The target is the bacterial translational regulator CsrA.

Target sequence, whose residues appear without a prefix: MLALTRKKGESLVINNNIVVTILEVRGDQVKVGITAPKEVPIYREEVYVQIKEENKAAVDAEGMKALQSLIERKSTKKVEEK

Starting antibody Fv, its heavy (H:) and light (L:) chains each numbered sequentially: VH: EVQLQESGAELMKPGASVKISCKATGYNITLYNMEWIKQRPGHSLEWIGEIDPYDGFAYYNEKVKGKVTFTADASSNTAYMQLSSLTSEDSAVYYCARNGRVLDYWGQGTTLTVSS VL: DIELTQSPATLSVTPGDSVSLSCRASQSIMDQLHWYQQKSHESPRLLIKYADDLVSGIPSRFSGSGSGTDFTLSINSVETEDFGVYFCQQNMKPNLTFGGGTKLDIK

Every structure and effect described here comes from a computer prediction rather than a measurement.

The first mutant, H:A58G, improved the modelled interface and became the running best. In CDR-H2, alanine had only grazed R26, whereas glycine made a backbone hydrogen bond to it in a shifted pose. Removing the methyl group may have let the loop settle closer.

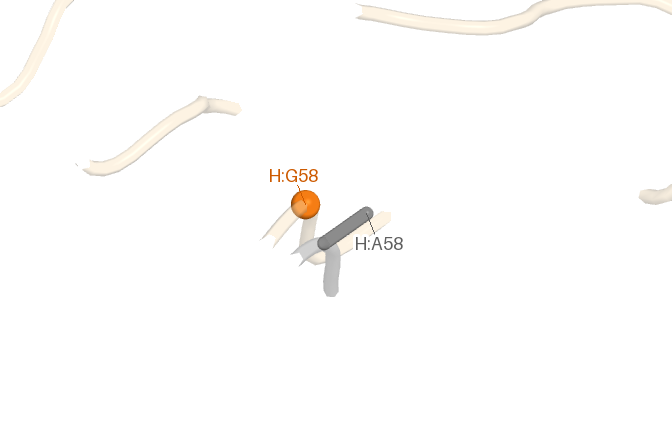
The H:A58G site, with no target residue near enough to draw; close-ups show old side chains in gray, new ones in orange and target residues in blue. Here and below, any dashes link polar atoms that lie close in one sampled model; the text counts only contacts that most of the models share.

With H:T30I/H:Y59F/H:R101T, the modelled interface deteriorated. No reliable pose emerged, so only the old contacts offer clues. H:R101 in CDR-H3 had hydrogen-bonded to the backbone of A36, P37 and V40, a span threonine is probably too short to cover. H:Y59 had rested against L23, E24 and K31.

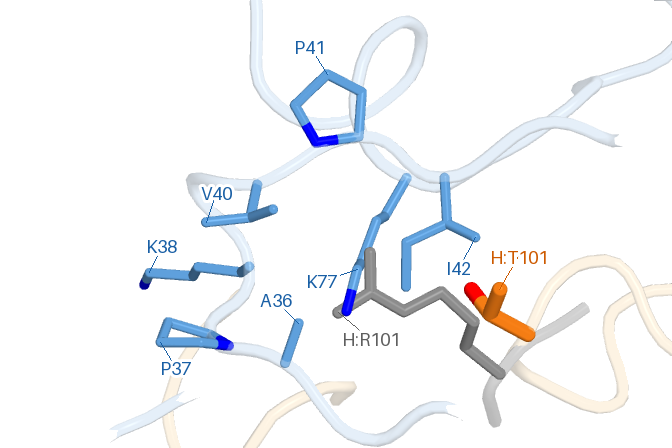
H:R101T beside target residues A36, P37, K38, V40, P41 and I42.

H:G26P/H:R101K/L:Y50L made the modelled interface much worse, leaving the pose uncertain. Lysine keeps arginine's charge but lacks the branched guanidinium group that can bridge several backbone carbonyls. The mutant also replaced the ring lying against K38 and put a rigid proline into CDR-H1, so the cause is unresolved.

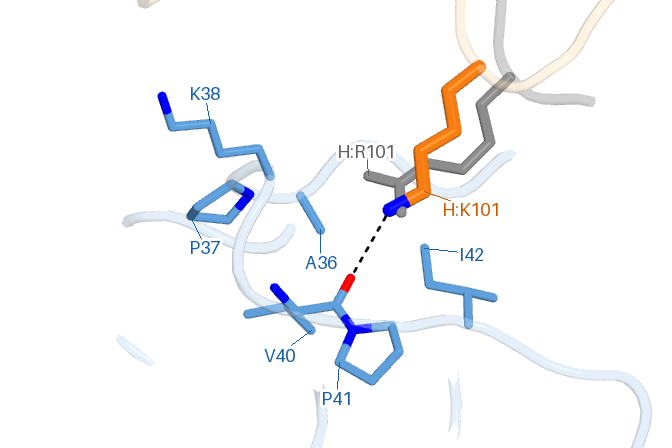
H:R101K with the target stretch from A36 to I42.

The modelled interface improved with L:D31E/L:N91A/L:P94K, which became the running best. L:E31 brushed A36 as well as the previous P37 and K38, L:A91 stayed at the edge of T35, and L:K94 leaned on L23 as proline had. These small differences do not explain the gain.

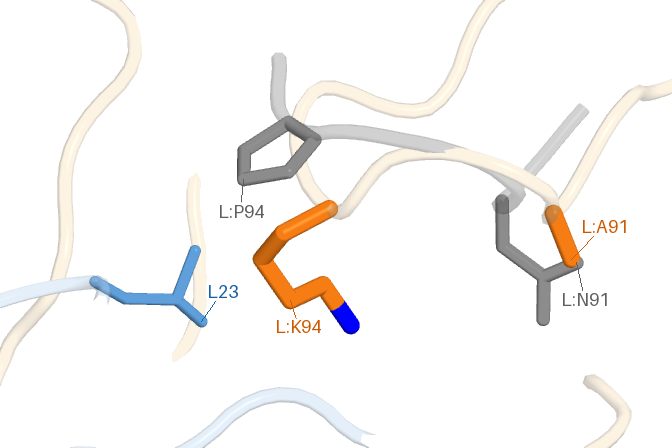
L:P94K and L:N91A, shown with target L23.

A steep deterioration of the modelled interface followed H:L31T/H:Y54H/L:Q32W. Tryptophan kept the hydrogen bond to the A36 backbone and covered more of that loop, and histidine settled against R44. However, the pose moved, H:T31 and H:Y32 were both out of steady contact with E72, and L:D52 lost its salt bridge to K38. Extra local packing did not ensure a better overall fit.

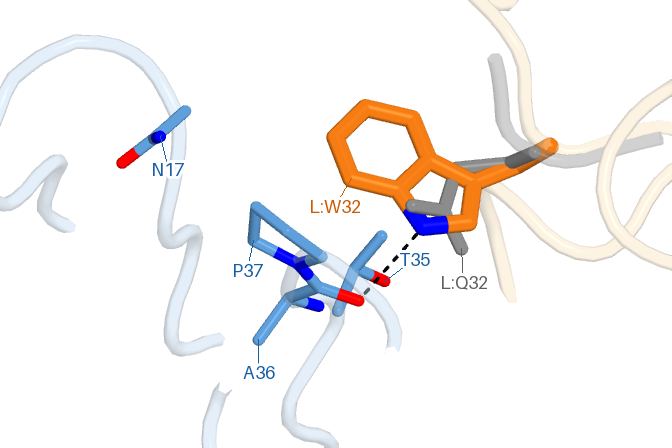
L:Q32W near target N17, T35, A36 and P37.

H:L31I/L:Y50Q/L:M92F also caused the modelled interface to deteriorate sharply. H:I31 gained a backbone hydrogen bond to R44, L:Q50 bonded to the A36 and K38 backbone, and L:F92 packed against T35. Yet the shifted pose broke the salt bridge between H:E50 and K31, which may have mattered more.

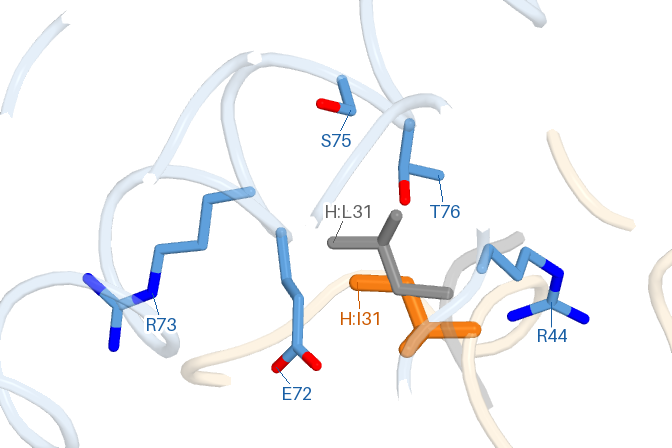
H:L31I among target R44, E72, R73, S75 and T76.

For H:Y27F/H:D52P/L:A91F, the modelled interface was far poorer, with no dependable pose. H:D52 had formed a salt bridge with R44. Proline cannot supply that charge and may distort CDR-H2, although either phenylalanine could also have contributed.

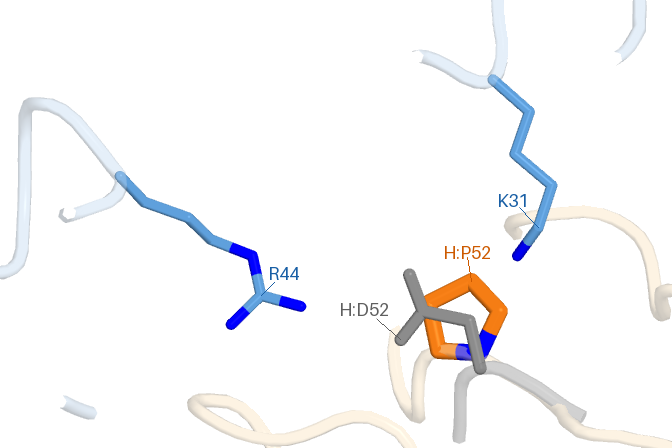
H:D52P with target K31 and R44.

The mutant H:G26Y/H:F57G/H:Y59W degraded the modelled interface severely. H:F57 had lain across E24, R26, Q29 and K31, whose long side chains offer carbon surface to a ring, while glycine merely skimmed R26. H:W59 kept tyrosine's partners and H:Y26 found none, making the missing phenyl ring the likeliest cause.

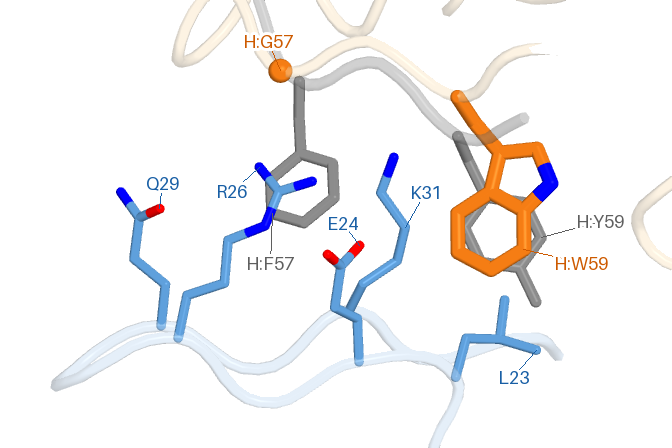
H:Y59W and H:F57G against target L23, E24, R26, Q29 and K31.

Under H:Y54I/L:Q32V/L:D53I, the modelled interface deteriorated greatly and the binder could not be placed with confidence. L:Q32 had hydrogen-bonded to the A36 backbone, and L:D53 had paired with the charge of K38. Hydrocarbon side chains can do neither, which plausibly hurt.

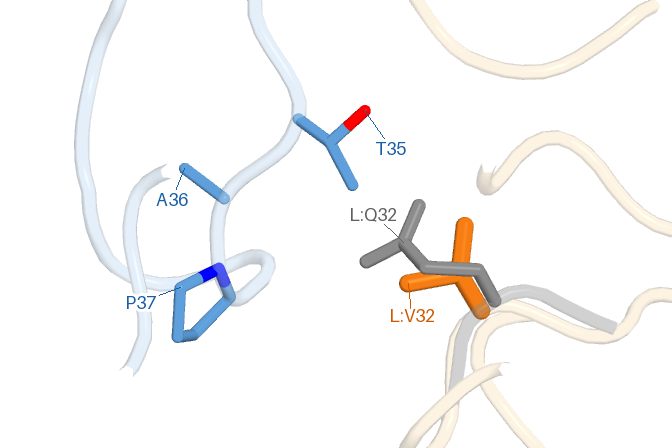
L:Q32V next to target T35, A36 and P37.

H:N33D/H:D55K/H:R101I brought a large decline in the modelled interface. H:D33 gained a salt bridge to K31, and H:K55 stayed on the fringe of Q29. Isoleucine, though, kept none of arginine's contacts with A36, P37, V40 and I42, and CDR-H1 left E72 as the pose changed. The new ion pair apparently could not compensate.

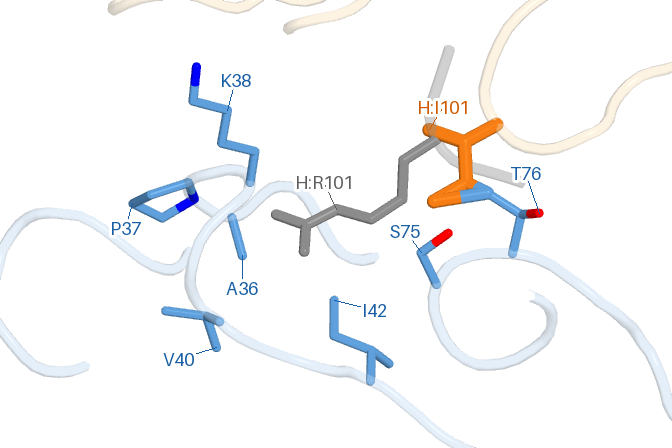
H:R101I with target A36, P37, K38, V40, I42, S75 and T76.

The modelled interface fared much worse with H:N28Q/L:Q32I/L:Y50Q, which gave no trustworthy pose. H:N28 had contacted S75 and T76, L:Q32 had engaged T35 and A36, and L:Y50 had supported K38. Losing a hydrogen bond donor and an aromatic ring along the same target loop may have been costly.

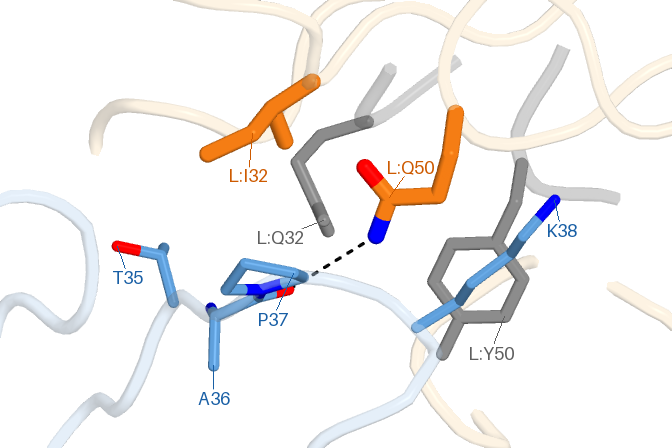
L:Q32I and L:Y50Q beside target T35, A36, P37 and K38.

With H:Y32H/H:E50W/L:K49Y, the modelled interface deteriorated substantially. Histidine kept the hydrogen bond to E72 but not the packing, and L:Y49 made no lasting contact. H:W50 touched K31 without being able to balance its charge. H:D52 switched from R44 to K31, and H:Y59 lost L23 and E24, suggesting that removing one acid disturbed its neighbours too.

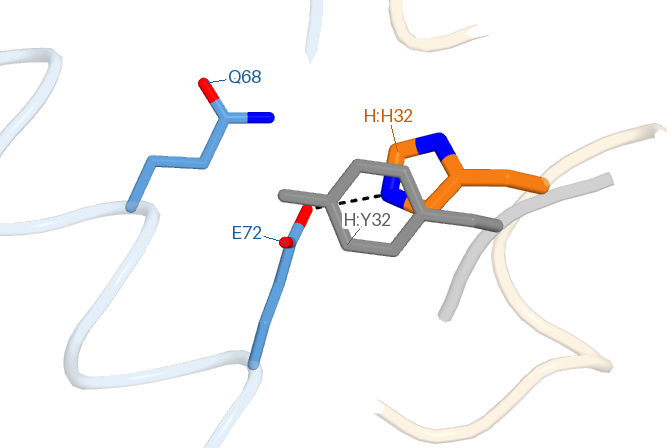
H:Y32H near target Q68 and E72.

H:F57E/H:Y59F/L:D53Q set the modelled interface back a long way, and no pose was convincing. Glutamate replaced a broad ring with a negative charge near E24, while glutamine removed the charge that had paired with K38. Either seems more disruptive than losing the H:Y59 hydroxyl, but none was tested alone.

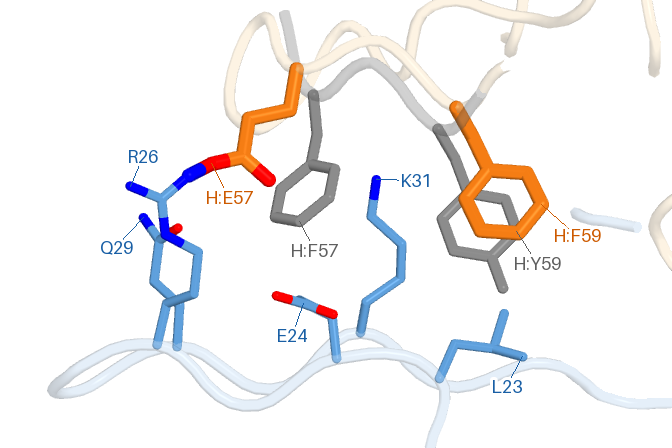
H:F57E and H:Y59F with target L23, E24, R26, Q29 and K31.

After H:N28Y/H:R101W/L:M30S, the modelled interface was far worse and the binder's position unclear. L:M30 had been only loosely near N17 and T35, and H:N28 near the target's tail. Tryptophan is large but has a single side-chain donor, so it probably could not reproduce arginine's hydrogen bond network.

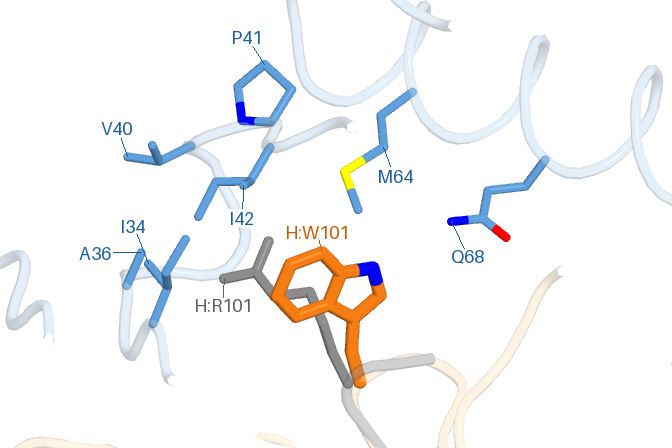
H:R101W among target I34, A36, V40, P41, I42, M64 and Q68.

H:F57W/H:G58A/L:N95T led to a major deterioration of the modelled interface. Tryptophan retained the partners of H:F57 and added a hydrogen bond to E24, but H:Y59 came away from L23 and E24. The larger ring and restored methyl group may have crowded CDR-H2. L:T95 had no stable target contact.

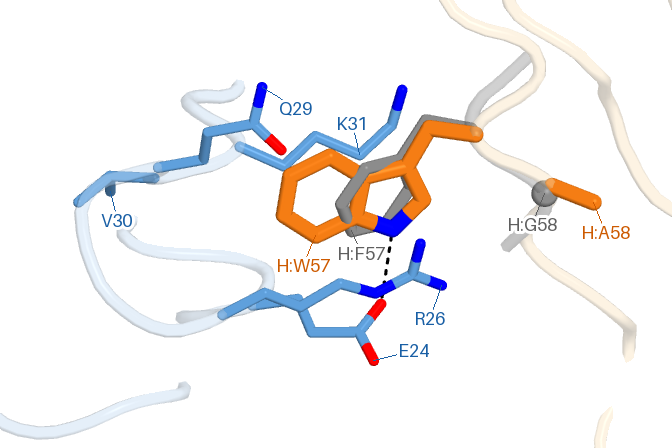
H:F57W and H:G58A facing target E24, R26, Q29, V30 and K31.

H:I29F/H:T30I/L:N95T improved the modelled interface and became the running best. H:F29 and L:T95 made no persistent target contact, H:I30 only grazed R44 as threonine had, and H:L31 and H:Y32 lost E72. The contacts do not account for the gain. H:T30I and L:N95T had each appeared in poorer mutants, showing how little a combined result says about one swap.

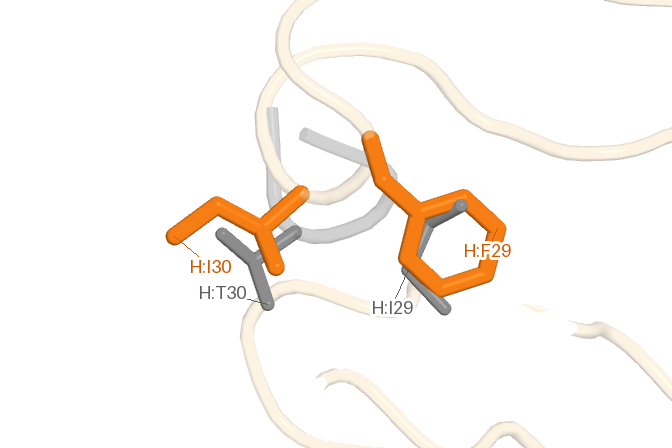
H:T30I and H:I29F, with no target residue within drawing range.

The modelled interface deteriorated heavily with H:I30V/H:N33L/H:G58R. None of the new residues held a target contact, and the backbone hydrogen bond from H:G58 to R26 vanished. In the altered pose H:F57 lost Q29, although L:D52 regained its salt bridge to K38. This fits a need for little bulk at H:58, without isolating it.

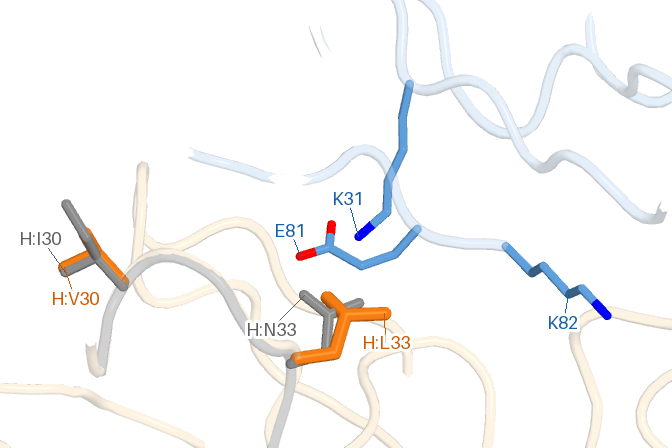
H:N33L and H:I30V with target K31, E81 and K82, the old binder overlaid on the new pose.

The best design overall carried H:I29F/H:T30I/H:A58G/L:D31E/L:N91A/L:P94K/L:N95T. Its modelled interface was far better than the starting one, though predicted with only moderate confidence.

Final sequence: VH: EVQLQESGAELMKPGASVKISCKATGYNFILYNMEWIKQRPGHSLEWIGEIDPYDGFGYYNEKVKGKVTFTADASSNTAYMQLSSLTSEDSAVYYCARNGRVLDYWGQGTTLTVSS VL: DIELTQSPATLSVTPGDSVSLSCRASQSIMEQLHWYQQKSHESPRLLIKYADDLVSGIPSRFSGSGSGTDFTLSINSVETEDFGVYFCQQAMKKTLTFGGGTKLDIK

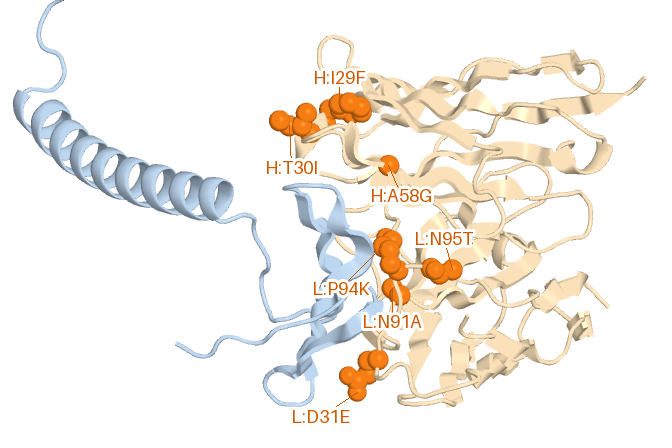
The final complex, with the target pale blue, the binder pale orange and side chains that differ from the start as orange spheres.

Against CsrA, the predictions favor a binder that holds two neighbouring surfaces. On the strands carrying L23, E24, R26, Q29 and K31, they favor aromatic rings at H:F57 and H:Y59 with glycine between them, the only swap that was tested alone. Acids at H:E50 and H:D52 meet K31 and R44, while H:Y54 packs against R44 and hydrogen-bonds to E46.

Along the stretch from T35 to I42, they favor hydrogen bond donors for the exposed backbone, especially H:R101 and L:Q32, with L:Y50 and the acidic L:D53 flanking K38. Every mutant that replaced H:R101, L:Q32, H:F57 or L:Y50 did worse, though always alongside other swaps. The predictions argue against stripping these donors, rings and acids, crowding H:58, or adding contacts at the expense of established ones. The modelled gains came from changes around this core that left its side chains in place.